The target was a rhodanese-related sulfurtransferase from Bacillota: MSLDFISSKEVLKYIQQGDSVVIDIRDRKSYREGHIPGALSMPFDDFDENAPVLSGYGTIILCCERGATSLLLGRRLSRKGLRVLSIGGGMEAWRGPVV

The starting nanobody, numbered sequentially along its chain, was: EVQLQESGGGLVQAGGSLRLSCAASGRTSSILEVGWFRQAPGKEREFVAEINWRVGVTYYADSVKGRFTISRDNAKNTVYLQMNSLKPEDTAVYYCAAITPVDPSRRYWGQGTQVTVSS

The two are predicted to dock like this:
Amino acid sequence: MSLDFISSKEVLKYIQQGDSVVIDIRDRKSYREGHIPGALSMPFDDFDENAPVLSGYGTIILCCERGATSLLLGRRLSRKGLRVLSIGGGMEAWRGPVV
Amino acid sequence: EVQLQESGGGLVQAGGSLRLSCAASGRTSSILEVGWFRQAPGKEREFVAEINWRVGVTYYADSVKGRFTISRDNAKNTVYLQMNSLKPEDTAVYYCAAITPVDPSRRYWGQGTQVTVSS
């Protein structure tokens, strides 16, 4: 398994460096109720693995509610050669800012 | 660090159109997201539309989807909200707001522009 986990503090560091994107794979309603600053809403149910935005960053950081869905998607994206990290415990475990 | 100025509000009849502008100034290169929100009298401020600054991906509230379009002019550091098929329920003060990585826990708000849709 090539999927790595990342903590809340490290996510903010990656966002500030500018070569990473957080992708929120929860439904759009959950995203609107609160999301990690700068995150893109790309729900798992209609996720486009070929979206051009995915190739524009050195690191993709997946965010789901509890972690299970991001493991599935992370495995698929890693097979395409993308560097993928997952937020451990999903939004339930998130301790950083929410907008 | 970032200042926002809305313009383009006014009075319009139901079924009409308006285009709002949100001009960003200051350290605009660090903006992560820009969104439009609205507040009708006696109601809480509600989300309308949002655009990711870097890649241009857009999101809309269900109540405006198909009628409103958010867009960005990179050269002018300006975000637009094109509002078509306006309804009296769209009457509100419209605000633009930005999120930056310097203070990602809060939005930087503009002053608002009034939109009034008459029946």

All structures and binding outcomes here were computed, and none was measured.

The first mutant carried Leu32Pro in the binder's CDR1, where leucine lay against the target's Ile15, Pro37 and Gly38. Swapping in proline gave a weaker predicted binder than the starting design. The complex could not be modelled reliably, perhaps because proline shortened the hydrophobic reach and constrained the loop.

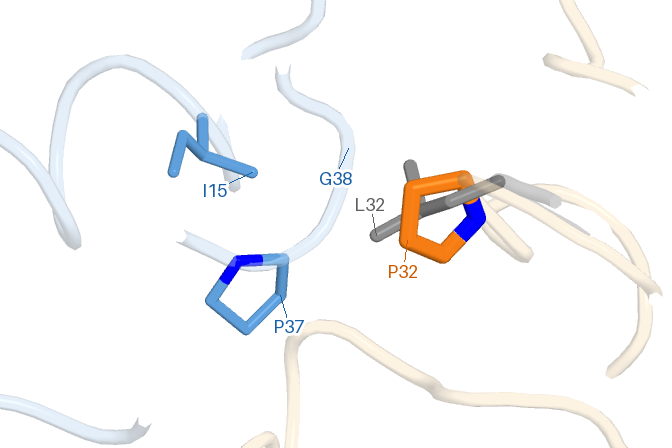
Leu32Pro beside target Ile15, Pro37 and Gly38, with the old side chain gray, the new one orange and target residues blue. These views use one predicted model apiece and draw its polar contacts as dashes; the discussion ignores those that don't recur across predictions.

Arg54His, Pro104Tyr and Arg107Pro came together. In CDR2, Arg54 hydrogen-bonded to the target's Gly18 backbone and touched its Tyr57; in CDR3, Pro104 met target Pro37 and Pro97, and Arg107 met target Val99. Predicted binding by this mutant trailed that of the starting design. No dependable placement emerged, and no single replacement could be blamed.

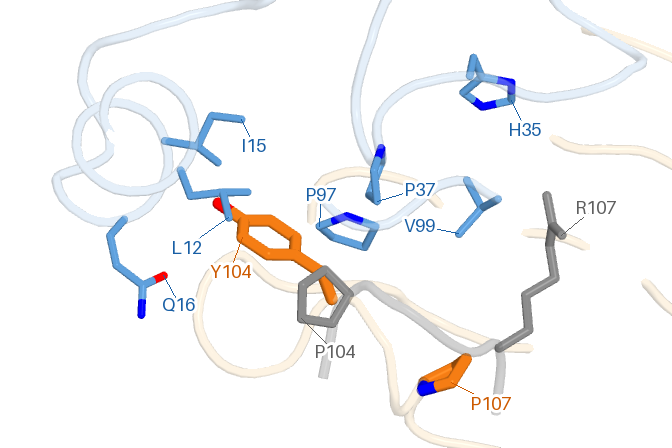
Pro104Tyr and Arg107Pro near target Pro37, Pro97 and Val99.

Tyr59Ser was paired with Pro104Phe. The CDR2 tyrosine rested on target Tyr31, Leu40 and Ser41 and bonded to the Ser41 backbone, while Pro104 faced the two target prolines. The binder bearing both was predicted to stick better than the starting design, and both were kept. Ser59 only grazed the target and Leu32 lost target Pro37, but Phe104 spanned target Leu12, Ile15, Gln16, Pro37 and Pro97. Covering this largely nonpolar patch probably outweighed the losses.

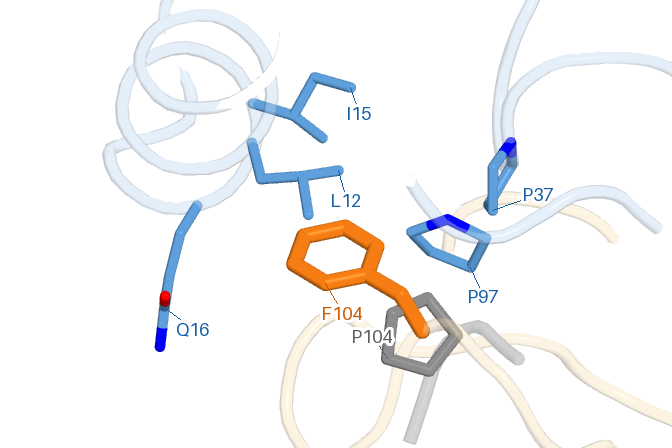
Pro104Phe among target Leu12, Ile15, Gln16, Pro37 and Pro97.

Next came Leu32Thr, at a leucine still touching target Ile15 and Gly38. It greatly worsened predicted binding relative to the best design so far, leaving no trustworthy model of the complex. Like the proline result, this suggested a need for leucine's longer nonpolar side chain.

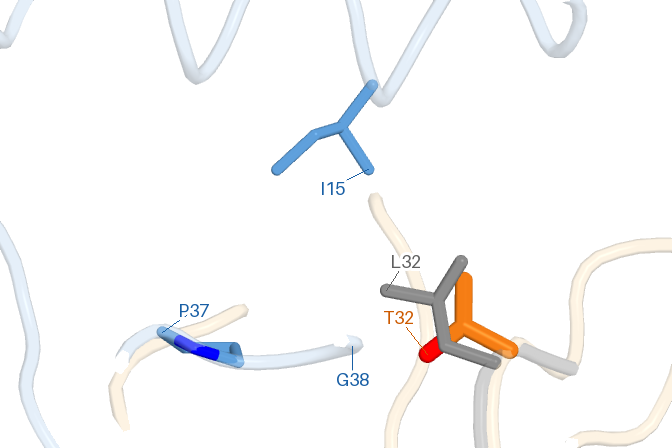
Leu32Thr beside target Ile15, Pro37 and Gly38.

Ser105Gly removed a CDR3 side chain that only brushed target Pro97. When it was introduced, computed binding fell below that of the best design so far. Glycine skimmed target Pro97 and Val99, so the contacts did not explain the loss; extra flexibility beside the binder's Phe104 was one possibility.

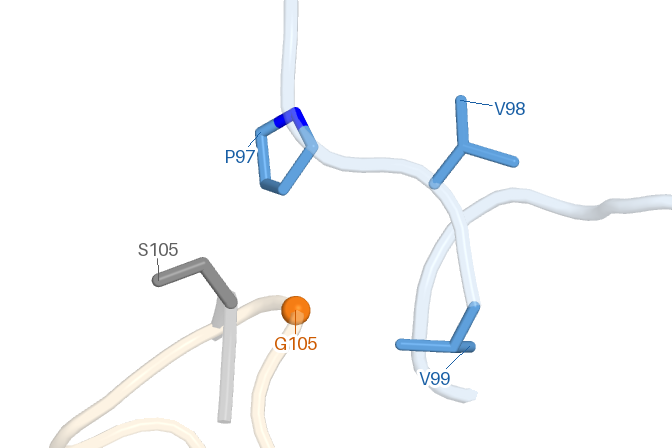
Ser105Gly near target Pro97, Val98 and Val99.

Glu33Met replaced a CDR1 glutamate that hydrogen-bonded to target His35 and the Gly38 backbone. With methionine swapped in, the mutant was expected to bind much like the best design so far, and it was not kept. Met33 lay against target Gly38 and Leu40. Nearby, the binder's Asn52 gained a bond to target Tyr57 and its Val57 reached target Val53, though its Val55 lost target Leu40. The gains apparently balanced the losses.

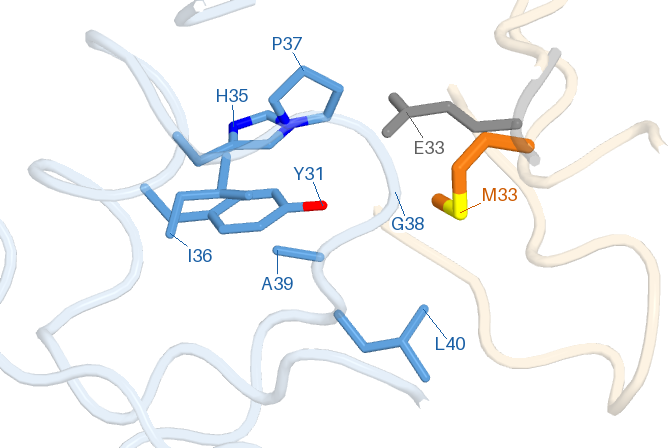
Glu33Met with target His35, Gly38 and Leu40.

Glu50Tyr, Pro101Val and Phe104Lys were combined. Glu50 formed a hydrogen bond with target Tyr31 and a salt bridge with target Arg32, Pro101 touched target Gln16, and Phe104 covered the nonpolar patch. Modelled binding lagged far behind that of the best design so far. The mutant's position was uncertain, but losing a salt bridge and putting a charge on that patch were both plausible costs.

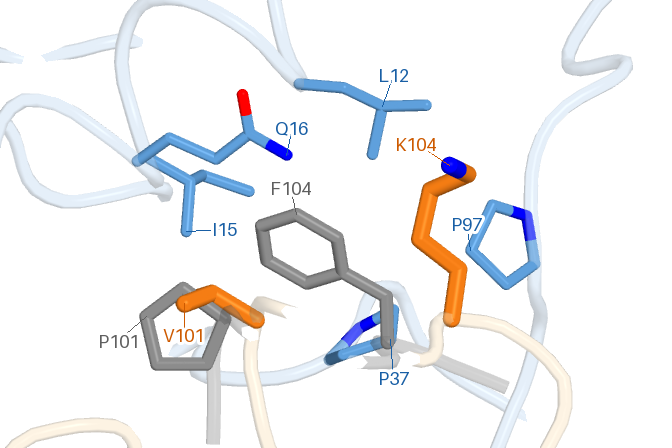
Phe104Lys and Pro101Val near target Ile15, Gln16 and Pro37.

Another mutant joined Asn52Tyr, Arg54Trp and Phe104Asn. Asn52 touched target Leu40, Arg54 engaged target Gly18 and Tyr57, and Phe104 occupied its patch. The binder bearing these replacements was predicted to hold far less well than the best design so far. It found no convincing placement, possibly because two bulky rings crowded CDR2 while CDR3 lost its phenyl ring.

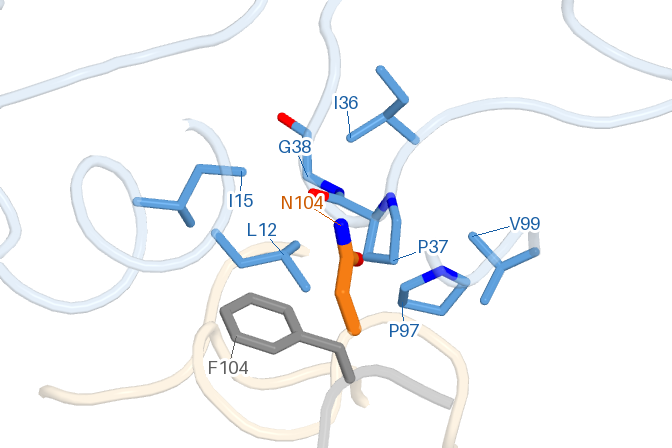
Phe104Asn, overlaid on the earlier design's pose, near target Leu12, Ile15, Pro37 and Pro97.

Ser59Thr and Phe104His altered a serine at the fringe of target Tyr31 and Arg32, and the ring on the nonpolar patch. The pair sharply worsened computed binding against the best design so far. No reliable contacts could be read. Histidine may have been too polar for the patch, although threonine could also have contributed.

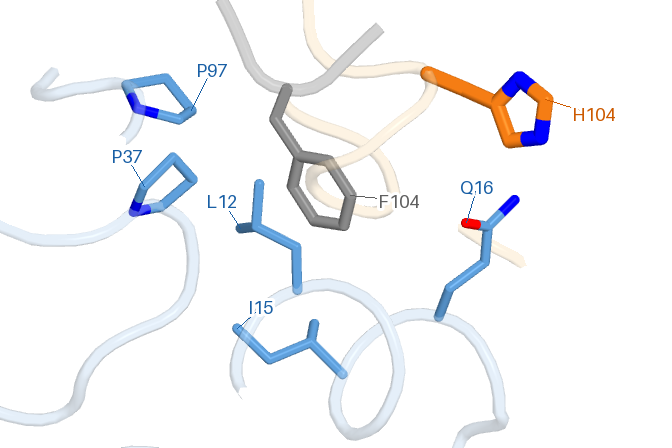
Phe104His, overlaid on the earlier design's pose, near target Leu12, Ile15 and Pro37.

Glu33Phe, Val55Met and Ser59Arg changed the partner of target His35 and Gly38, a valine resting on target Leu40, Val53 and Tyr57, and the marginal serine. Once they were introduced, predicted binding dropped far below that of the best design so far. The nanobody sat differently, with Phe33 on target Gly56 and Tyr57, Met55 on target Gly18, and Arg59 bonded to the target's Ser55 backbone. The larger side chains may not have fitted the original arrangement.

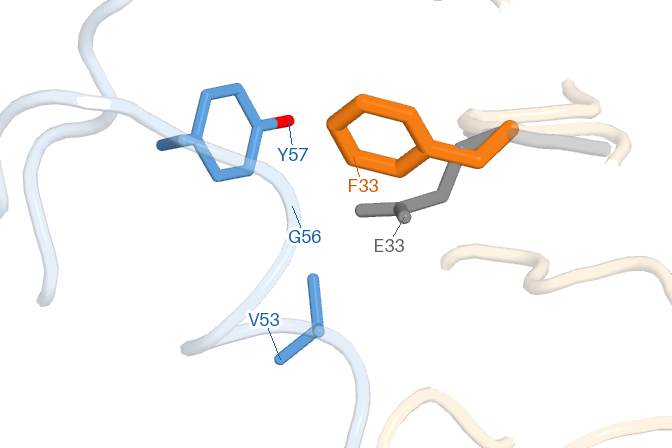
Glu33Phe near target Val53, Gly56 and Tyr57, with the old binder overlaid on the new pose.

Ser59Tyr and Phe104Pro restored starting residues at the fringe and the nonpolar patch, while Pro101Arg replaced the proline against target Gln16. These swaps yielded a weaker predicted binder than the best design so far. Tyr59 regained its bond to target Ser41, and Arg101 reached target Ile15 and the Gln16 backbone, but Pro104 covered only target Gln16 and Pro37. Binder Leu32, Val55 and Val57 also lost contacts. Gains elsewhere seemingly could not repay the lost hydrophobic packing.

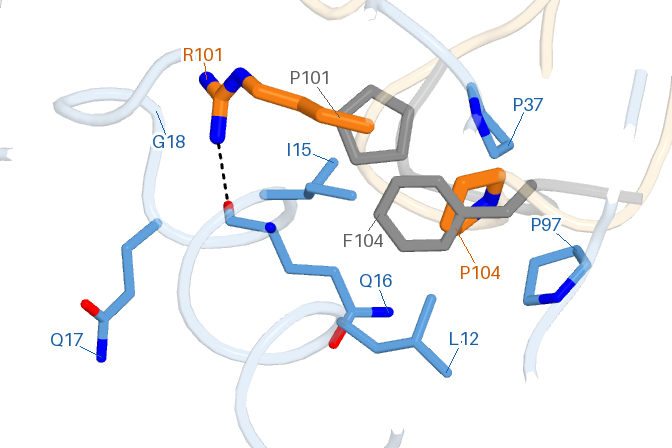
Phe104Pro and Pro101Arg near target Ile15, Gln16 and Pro37.

Leu32Ser, Asn52Gly and Arg107Phe replaced residues that respectively touched target Ile15 and Gly38, met target Leu40, and brushed target Val99. The binder bearing them was expected to stick far worse than the best design so far. Its placement was unresolved, as with the earlier replacements of Leu32, though the three effects could not be separated.

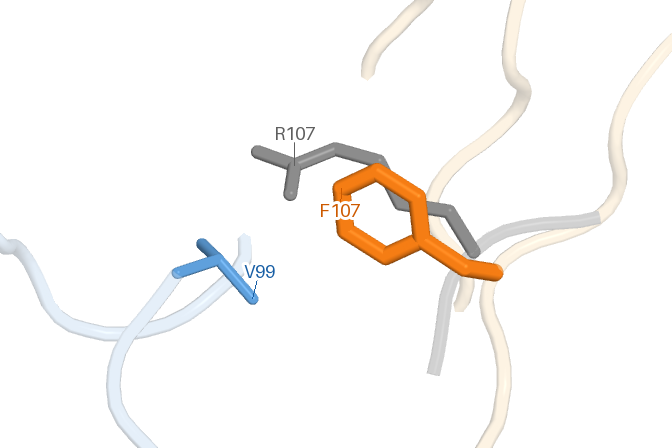
Arg107Phe, overlaid on the earlier design's pose, beside target Val99.

Pro101Gly and Phe104Asn replaced the rings lying on target Gln16 and the nonpolar patch. Computed binding by this mutant fell short of that of the best design so far. Gly101 made no lasting contact, and Asn104 kept only target Pro37 and Pro97. Binder Leu32, Glu33 and Asn52 gained contacts, but uncovering the target helix bearing Leu12, Ile15 and Gln16 probably mattered more.

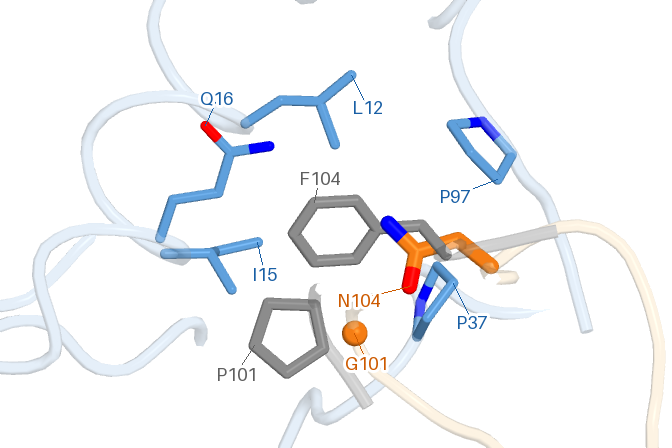
Phe104Asn and Pro101Gly near target Gln16, Pro37 and Pro97.

Pro101Asp alone replaced the proline resting on target Gln16. When it was introduced, predicted binding improved on the best design so far, and it was kept. Asp101 still touched target Gln16 and added a hydrogen bond to it through its own backbone. Binder Leu32, Glu33 and Asn52 gained contacts with target Pro37, His35 and Gly38, while Arg54 lost target Gly18 and Tyr57. The benefit probably came from the loop settling differently, since no salt bridge appeared.

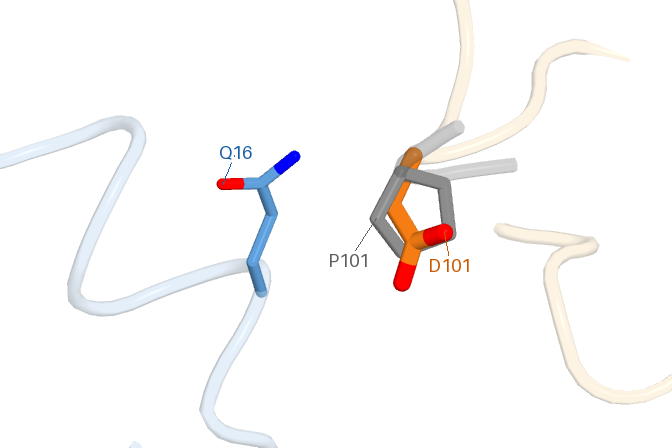
Pro101Asp beside target Gln16.

Val57Ala, Ile99Arg and Phe104Trp changed residues lying on target Leu40, on target Pro37 and Val99, and on the nonpolar patch. Swapping them in left a far weaker predicted binder than the best design so far. No credible complex emerged; a shortened side chain, a charge on nonpolar surface or an oversized ring could each have been responsible.

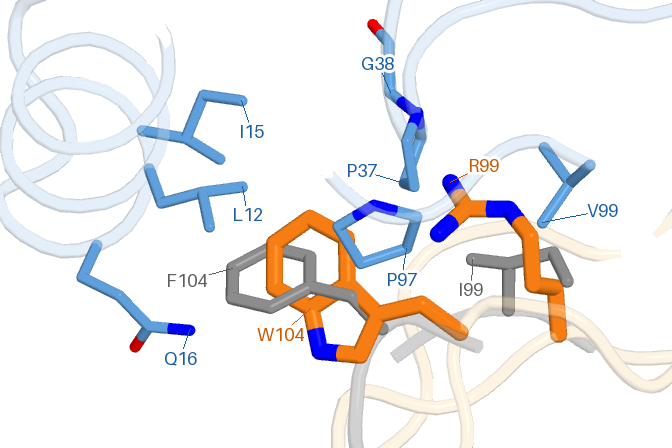
Phe104Trp and Ile99Arg near target Ile15, Pro37 and Val99.

Val55Glu, Asp101Thr and Ser105Ala followed. Val55 lay on target Leu40, Val53 and Tyr57, Asp101 bonded to target Gln16, and Ser105 grazed target Pro97. Predicted binding far surpassed that of the best design so far, and all three were kept. Glu55 preserved valine's packing and hydrogen-bonded to target Tyr57, Thr101 retained the backbone bond, and Ala105 stayed peripheral. Binder Asn52 gained a bond to the target backbone at Ala39, and Arg54 traded one at target Ile15 for bonds at target Gly18 and Gly56. This richer CDR2 network was a likely cause, though no replacement was isolated.

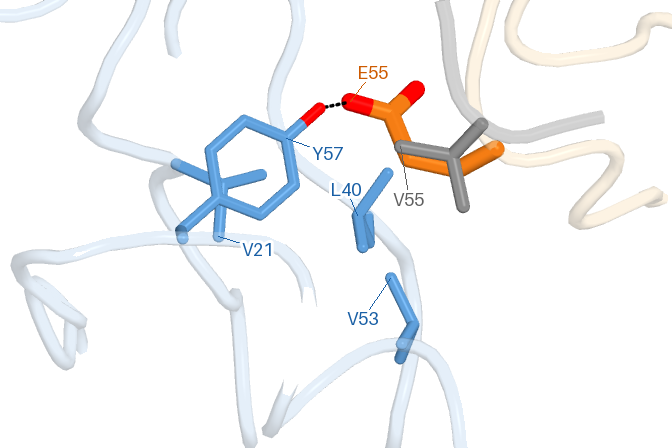
Val55Glu among target Val21, Leu40, Val53 and Tyr57.

Glu55Phe, Phe104Leu and Arg107Trp replaced the glutamate bonded to target Tyr57, the ring on the patch and the arginine against target Val99. The binder bearing them was predicted to stick far worse than the best design so far. Phe55 lacked the bond to target Tyr57 and the contact with target Leu40, Leu104 missed target Pro97, and Trp107 still met target Val99. Binder Asn52 also lost its bonds to the target backbone, suggesting a disrupted CDR2 network.

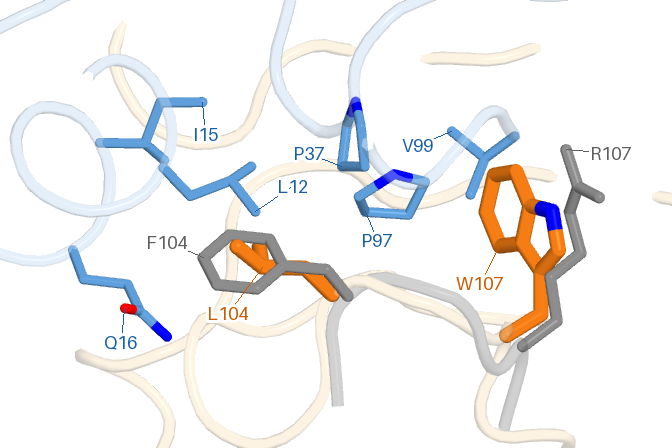
Phe104Leu and Arg107Trp near target Pro37, Pro97 and Val99.

The best design overall, predicted to bind far better than the start, carried Val55Glu, Tyr59Ser, Pro101Thr, Pro104Phe and Ser105Ala: EVQLQESGGGLVQAGGSLRLSCAASGRTSSILEVGWFRQAPGKEREFVAEINWREGVTSYADSVKGRFTISRDNAKNTVYLQMNSLKPEDTAVYYCAAITTVDFARRYWGQGTQVTVSS

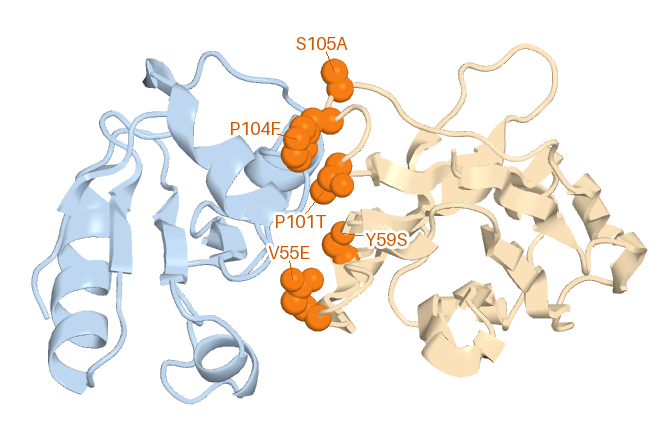
The final complex, with the target pale blue, the binder pale orange and changed side chains as orange spheres.

The predictions favored hydrophobic packing around the target's Ile15 and Pro37, supplied by the binder's Phe104, Leu32 and Ile99. Around it they favored polar binder side chains with definite partners: Glu50 for target Arg32, Glu55 for target Tyr57, and Asn52 and Arg54 for the target backbone. Binder position 33 accepted glutamate or methionine, and position 101 suited aspartate or threonine (the latter tried only in combination), with a backbone bond to target Gln16. The predictions disfavored shortening Leu32, glycine at 105, and every combination that replaced Phe104 or brought new aromatic rings into CDR2.